# Shaping a minibinder for a VOC domain-containing protein

The starting design was a 63-residue minibinder whose opening loop and first two helices lay against strands and loops of a VOC domain-containing protein.

Target sequence: MALELGMITIDCTSPQDLAGFWTAALGVTVEGDYGPFVILARPETGGPALAFQQVPEPRTGKNRVHVDFSSPDPETEVRRLVSLGATEQSRHRQPGVAWTVLTDPEGNEFCVAEAGGH

Starting binder sequence: SEFRPEDVDPSNEEDMREFLAWLYERAKEGIHKEHLRRILRFVERMQPSLKDEVEDVFEELAQ

Computed backbone of the complex, before any changes:
Amino acid sequence: MALELGMITIDCTSPQDLAGFWTAALGVTVEGDYGPFVILARPETGGPALAFQQVPEPRTGKNRVHVDFSSPDPETEVRRLVSLGATEQSRHRQPGVAWTVLTDPEGNEFCVAEAGGH
Amino acid sequence: SEFRPEDVDPSNEEDMREFLAWLYERAKEGIHKEHLRRILRFVERMQPSLKDEVEDVFEELAQ
Repeated sequence: MALELGMITIDCTSPQDLAGFWTAALGVTVEGDYGPFVILARPETGGPALAFQQVPEPRTGKNRVHVDFSSPDPETEVRRLVSLGATEQSRHRQPGVAWTVLTDPEGNEFCVAEAGGH
Repeated sequence: SEFRPEDVDPSNEEDMREFLAWLYERAKEGIHKEHLRRILRFVERMQPSLKDEVEDVFEELAQ
């Protein structure tokens, strides 16, 4: 199998504002800033690069793609992400699994869950 | 004033034409090939009327 997920491109109003949040959130740098198109370096931990492309349409519905992150200490990461400009939307807890739904500064939903959930 | 790519309005054809010209000059200084391909597709998606110009830029830089 030779398919690898290299990049996730997010439509947005301000690539620079989203890049500011996501570089801080993920501990990565901007790999290329081309104005209406900004590309981040891939995380050293692996996974795809994020990119942001400016579109004229406002966001008018929920995401059709939802990105999930995991952390060994999700509560600390949620507080950190909120301090960077994310908004906590909801918390979910079930036996052996817990996750928090947040939005980035442009309202795109993502989740943070405990790594290696039982 | 000086052209700033971050001030481009992607819904404006003339802005995107200026952006394409800026991108061509920036690419001659060195650009990741995958970045170039993605940005050129972005220009074409936002402004289909620039398709031929996008193709010309790609052919020029592919050499």

The binder's opening loop reached target Gly35, Pro36, Gln54 and Pro56. Helix 1 lay against target Tyr34 and Pro36, while helix 2 crossed target Tyr34 and Phe37 and hydrogen-bonded through its His35 to target Glu31 and Tyr34.

All the complexes here were computer models, and every binding outcome is a prediction drawn from them, not a measurement. Each variant was compared with the template, the best design up to that point. Residues belong to the binder unless marked as the target's.

## The opening loop and helix 1

The P5G+F19V variant's predicted engagement with the target faded sharply. Pro5 in the opening loop had rested on target Gly35, and Phe19 in helix 1 on target Pro36, but the variant could not be placed reliably. A looser loop and a smaller hydrophobic side chain could both have contributed.

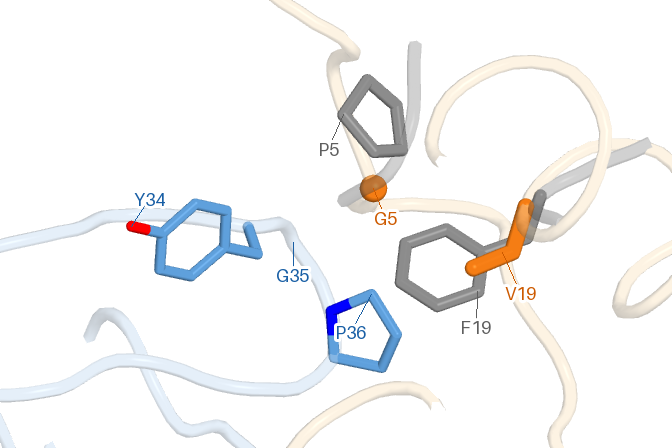
P5G+F19V laid onto the template's pose by target Tyr34, Gly35 and Pro36, with old side chains gray, new ones orange and target residues blue. The close-ups each come from a single predicted structure, whose polar contacts are dashed; the text counts only contacts that most of the models share.

For F19V alone, the prediction in a word was worse, again with no dependable pose. Aromatic rings stack well against proline, and the short valine probably could not cover target Pro36 as phenylalanine had. The template kept Phe19.

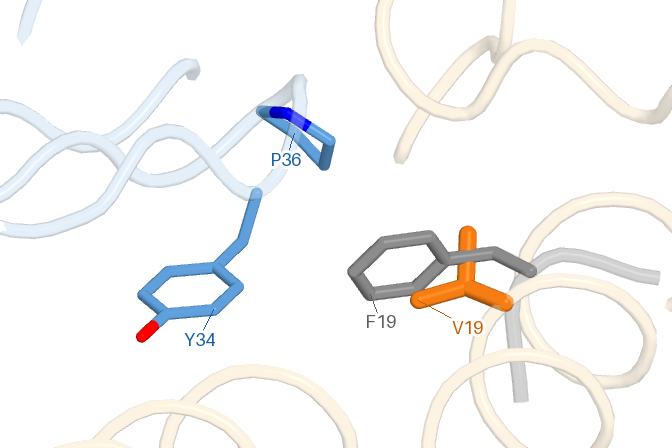
F19V beside target Tyr34 and Pro36.

## Helix 2 and its surroundings

With I39L, modelled binding appeared essentially unaffected. Leucine in helix 2 met target Tyr34 and Phe37 just as isoleucine had, suggesting that either similarly sized aliphatic side chain suited those rings. Met46 gained target Val55, Pro5 lost target Gly35, and the template stood.

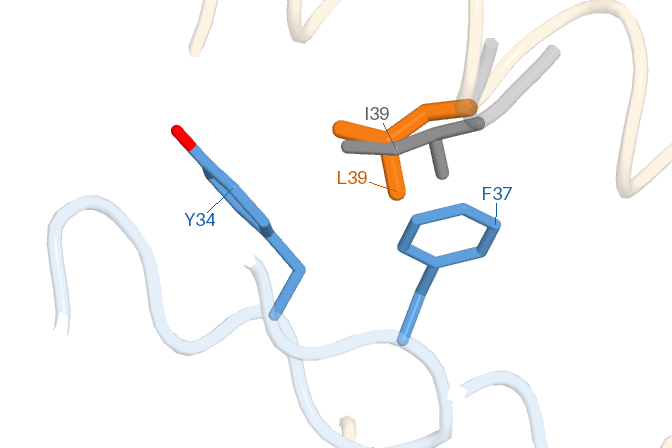
I39L beside target Tyr34 and Phe37.

E6N+R38F was expected to leave binding about as it was. Loop residue 6 still only grazed the target, while Phe38 in helix 2 kept arginine's contact with target Met7 and added target Phe37. The extra hydrophobic contact brought the pair no clear benefit, and neither edit was kept.

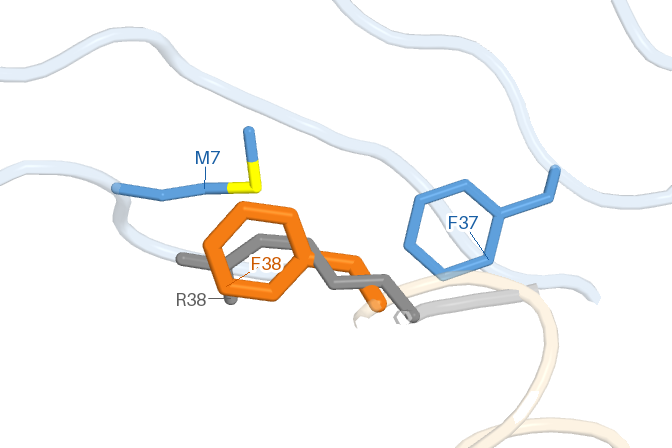
R38F beside target Met7 and Phe37.

The P10A+H32Y variant's engagement likely faded, according to the prediction. Both loop residues gained something: Ala10 stayed against target Gln54 and added a backbone hydrogen bond to it, and Tyr32 settled on target Tyr34, where histidine had only brushed target Glu31. However, Ile31's contact and His35's hydrogen bond with target Tyr34 disappeared. The new ring may have displaced them, though neither edit was tried alone.

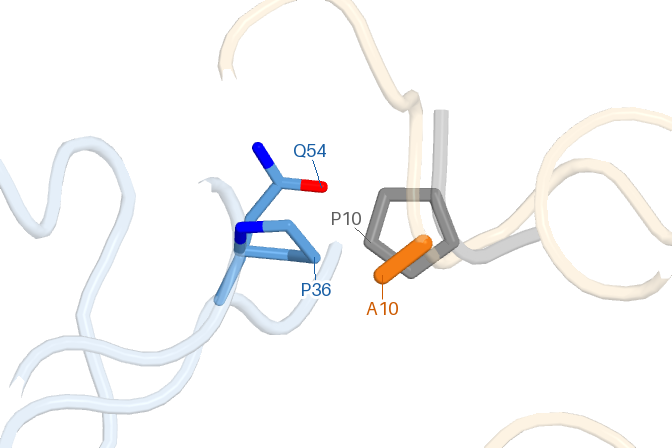
P10A beside target Pro36 and Gln54.

The forecast for E6D+F42N was far worse, and no trustworthy pose emerged. Glu6 had been peripheral, whereas Phe42 in helix 2 had bridged target Pro36, Phe37 and Gln53. Replacing that ring with a small polar amide seemed the likelier cause, but the pairing left this unproven.

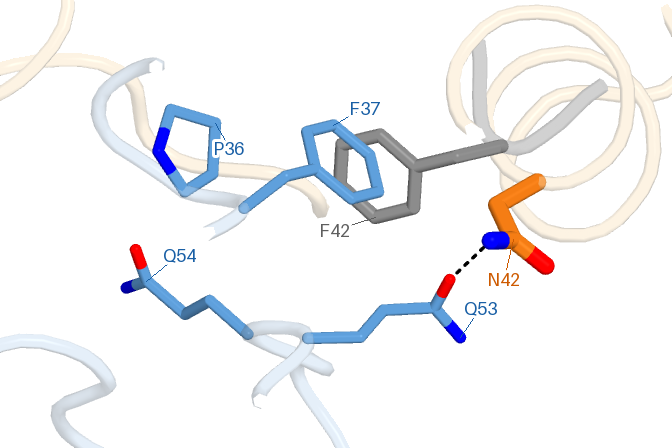
F42N beside target Pro36, Phe37, Gln53 and Gln54.

In the presence of R26Y, predicted binding appeared little changed. Tyrosine in helix 1 leaned on target Tyr34 as arginine had, while Pro5 slipped off target Gly35. A ring apparently offered no advantage over arginine here, so Arg26 stayed.

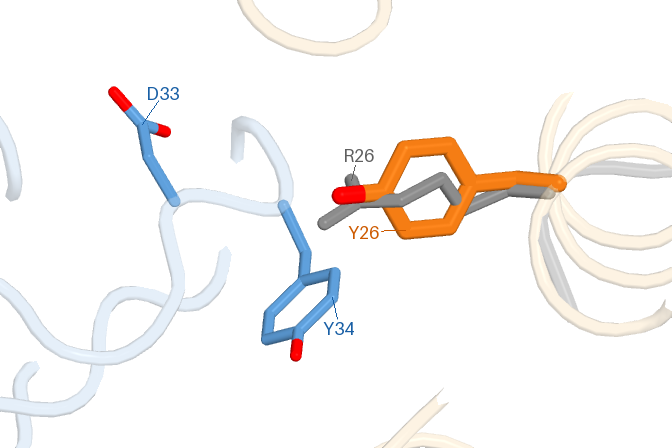
R26Y beside target Asp33 and Tyr34.

P10L was expected to make little difference. Leucine extended proline's contact with target Gln54 to target Pro36 and Val55, and Arg45 gained a hydrogen bond to target Gln53, but Ser11 lost target Pro56. Gains and losses may have cancelled, and the template was unchanged.

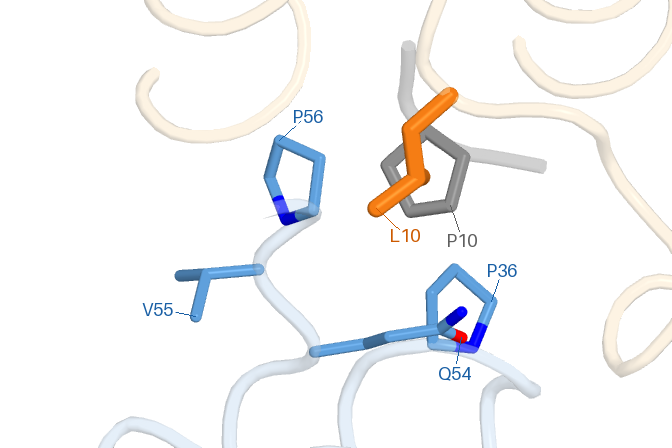
P10L beside target Pro36, Gln54, Val55 and Pro56.

The R26Q+R38Q variant's modelled engagement remained roughly steady. Gln26 gave up arginine's contact with target Tyr34, while Gln38 touched target Phe37 as well as target Met7. Neither positive charge seemed essential, and neither edit was carried forward.

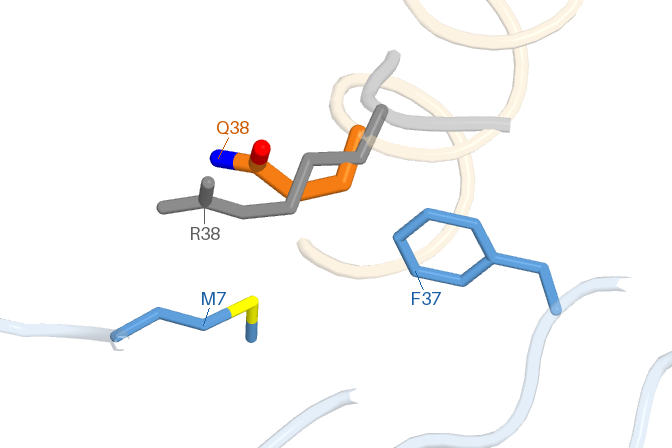
R38Q beside target Met7 and Phe37.

## The middle of helix 2 and nearby loops

I39F was, in brief, predicted to be much worse. Isoleucine had fitted against target Tyr34 and Phe37, but with phenylalanine the binder found no convincing placement. The rigid ring was probably too bulky for that space.

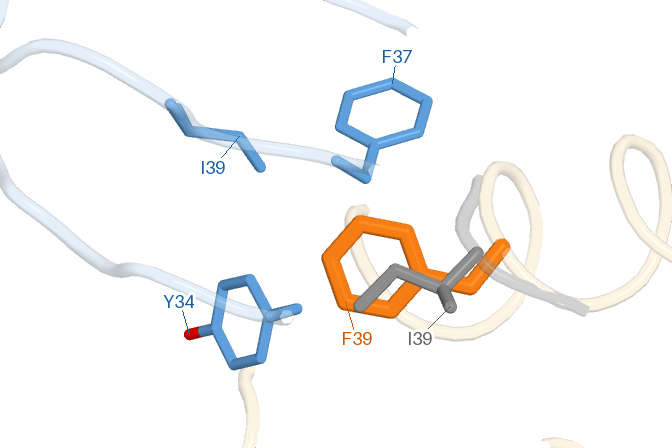
I39F beside target Tyr34, Phe37 and Ile39.

With I39V, computed binding appeared enhanced, and this variant became the template. Valine touched the same target Tyr34 and Phe37, so the contacts alone did not explain the gain. Given leucine's indifference and phenylalanine's cost, a compact side chain may have let the helix sit more comfortably.

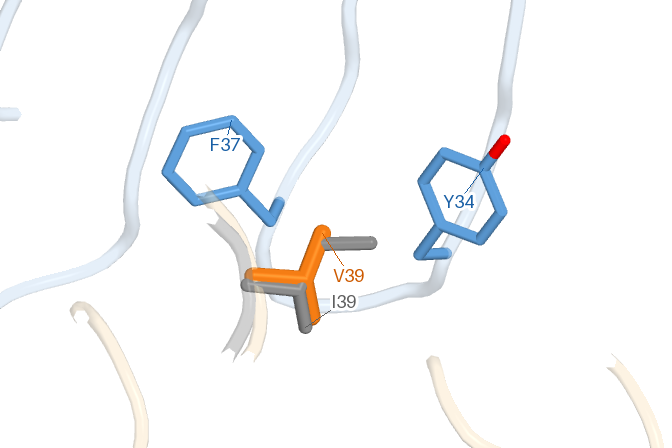
I39V beside target Tyr34 and Phe37.

S11A+H32P was expected to improve binding, and both edits joined the template. Ala11 kept serine's contact with target Pro56, while residue 32 traded a glancing touch of target Glu31 for one of target Tyr34. Alanine may have suited the nonpolar target proline, and Pro32 may have stiffened its loop, but credit could not be divided.

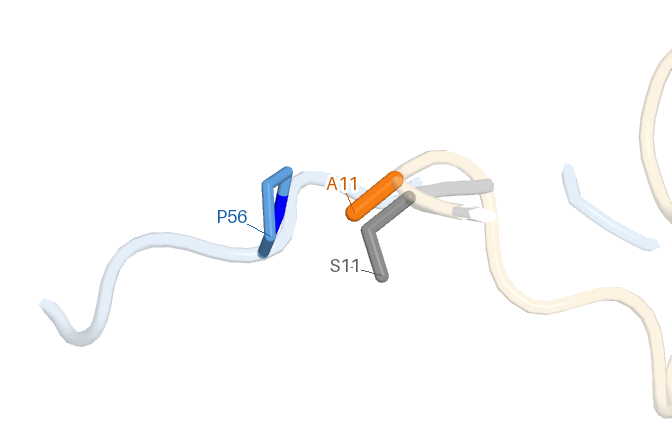
S11A beside target Pro56.

The F42Y variant's predicted engagement intensified, making it the new template. Tyrosine preserved phenylalanine's contacts with target Pro36, Phe37 and Gln53 and added a hydrogen bond to the backbone of target Gln54. Its hydroxyl probably supplied a polar anchor while the ring kept covering the hydrophobic patch.

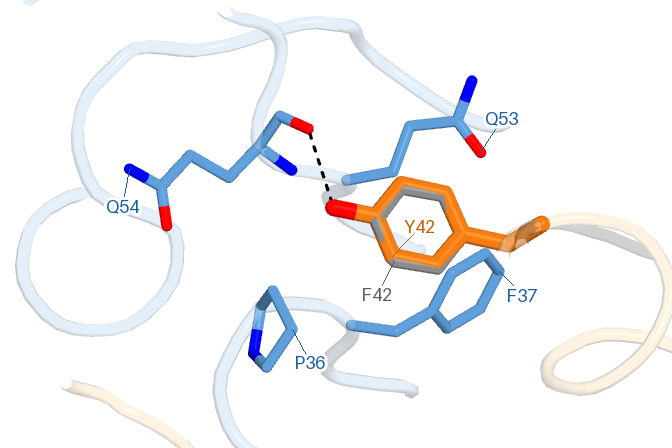
F42Y beside target Pro36, Phe37, Gln53 and Gln54.

## Around target Tyr34 and Pro56

The computed verdict on P10Q+I31Y was far worse. Gln10 added target Pro56 to proline's contact with target Gln54, and Tyr31 met target Tyr34 as isoleucine had. Yet Val8, Ala11 and Arg38 lost target Pro36, Pro56 and Phe37, respectively. Either larger loop residue might have shifted the binder's seating.

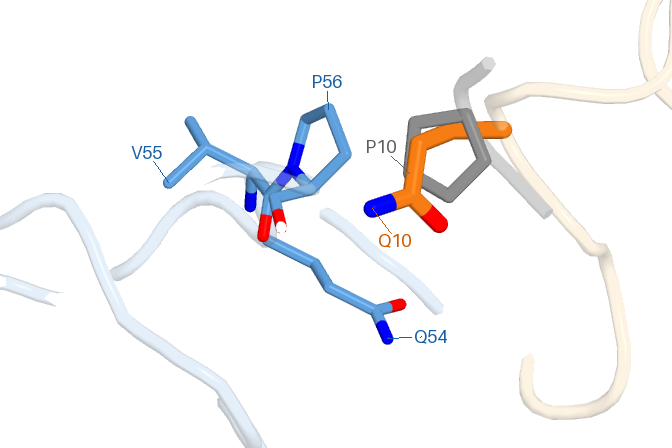
P10Q beside target Gln54, Val55 and Pro56.

With V8L+F19M, modelled binding appeared greatly diminished. Leu8 left target Pro36, where valine had rested, and only skimmed target Gln54. Met19 still reached target Tyr34 and Pro36, but without phenylalanine's flat ring. Poorer coverage of target Pro36 was a plausible cause, attributable to either edit or both.

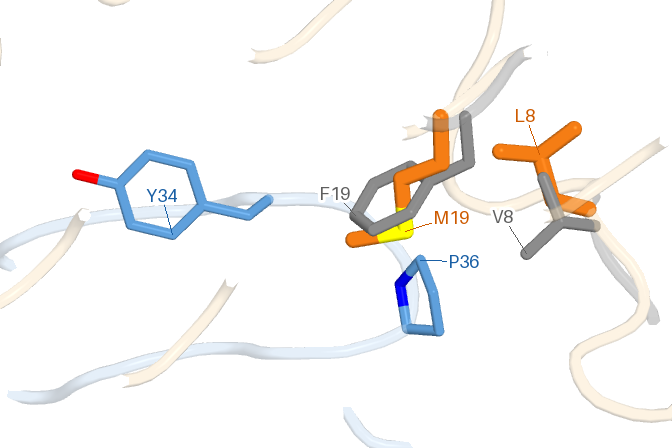
V8L+F19M beside target Tyr34 and Pro36.

V39F+M46Y was expected to weaken binding severely. Phe39 retained valine's partners, target Tyr34 and Phe37. Further along helix 2, where Met46 had made only faint contact, Tyr46 lay against target Pro56 and hydrogen-bonded to target Glu57. Meanwhile His35 lost target Glu31 and Ala11 lost target Pro56. The earlier I39F result pointed to crowding at position 39, leaving Tyr46's own effect unknown.

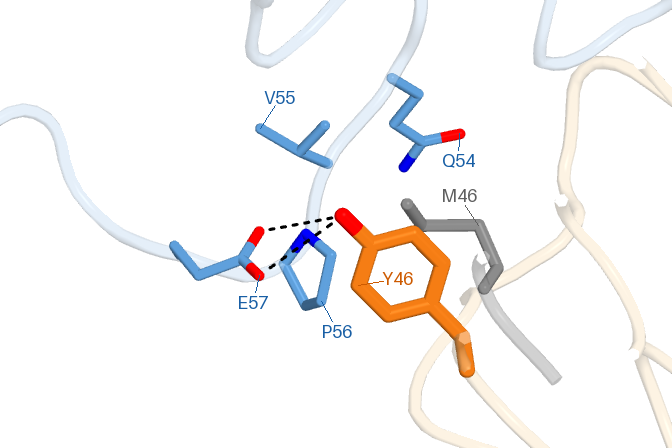
M46Y beside target Gln54, Val55, Pro56 and Glu57.

The R26Q variant's predicted engagement held about steady. In this template, Arg26 touched target Tyr34 and hydrogen-bonded to the backbone of target Asp33, whereas glutamine made no lasting target contact. Those interactions evidently counted for little, though the template kept arginine.

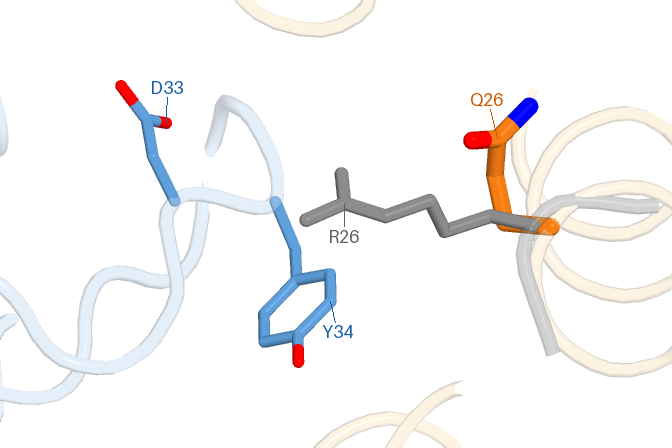
R26Q beside target Asp33 and Tyr34.

For L23M, the one-word prediction was worse. Leu23 in helix 1 had scarcely reached target Tyr34, and methionine made fuller contact with it. That did not explain the decline, although leucine may have supported the binder's own core better.

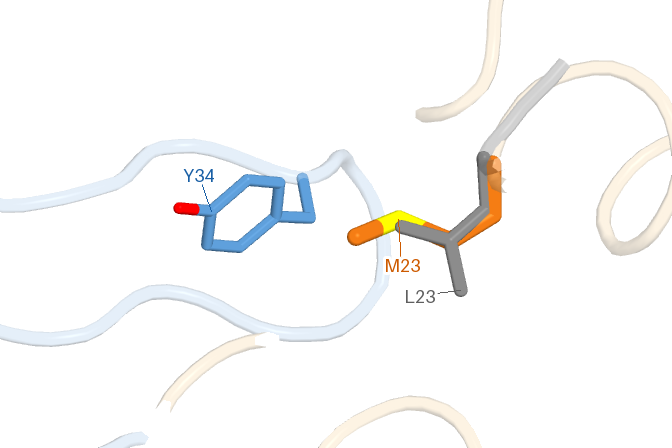
L23M beside target Tyr34.

## The whole interface

The best design carried S11A+H32P+I39V+F42Y. It had a confidently modelled interface and was predicted to bind far better than the start.

Final binder sequence: SEFRPEDVDPANEEDMREFLAWLYERAKEGIPKEHLRRVLRYVERMQPSLKDEVEDVFEELAQ

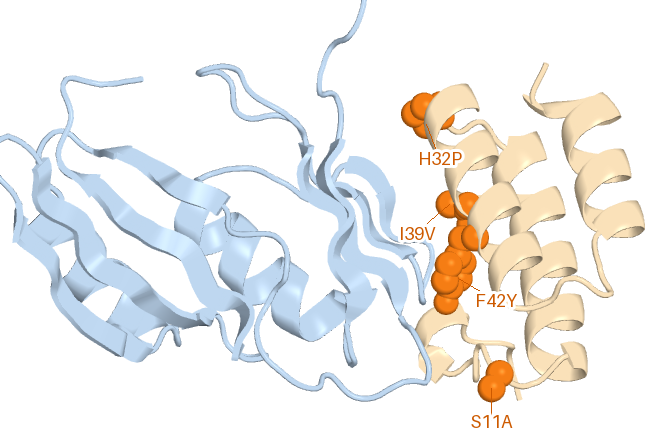
The final complex, with the target pale blue, the binder pale orange and side chains that differ from the start as orange spheres.

The predictions favored close coverage of target Tyr34, Pro36 and Phe37. That meant phenylalanine at binder position 19, a compact valine at 39, and tyrosine at 42, whose ring and hydroxyl both found partners. His35's hydrogen bonds to target Glu31 and Tyr34 looked worth preserving, since variants that lost either fared worse, although His35 itself was never edited.

In the loops, the models favored Ala11 and Pro32 as a pair, alongside the original Pro5, Val8 and Ile31, which were only changed in combination with other edits. Positions 26 and 38 tolerated both polar and aromatic replacements.

The predictions argued against bulk at 39, valine at 19, methionine at 23 and, less certainly, losing the ring at 42. Above all, they favored side chains that fitted the central patch over those that added contacts while disturbing their neighbours.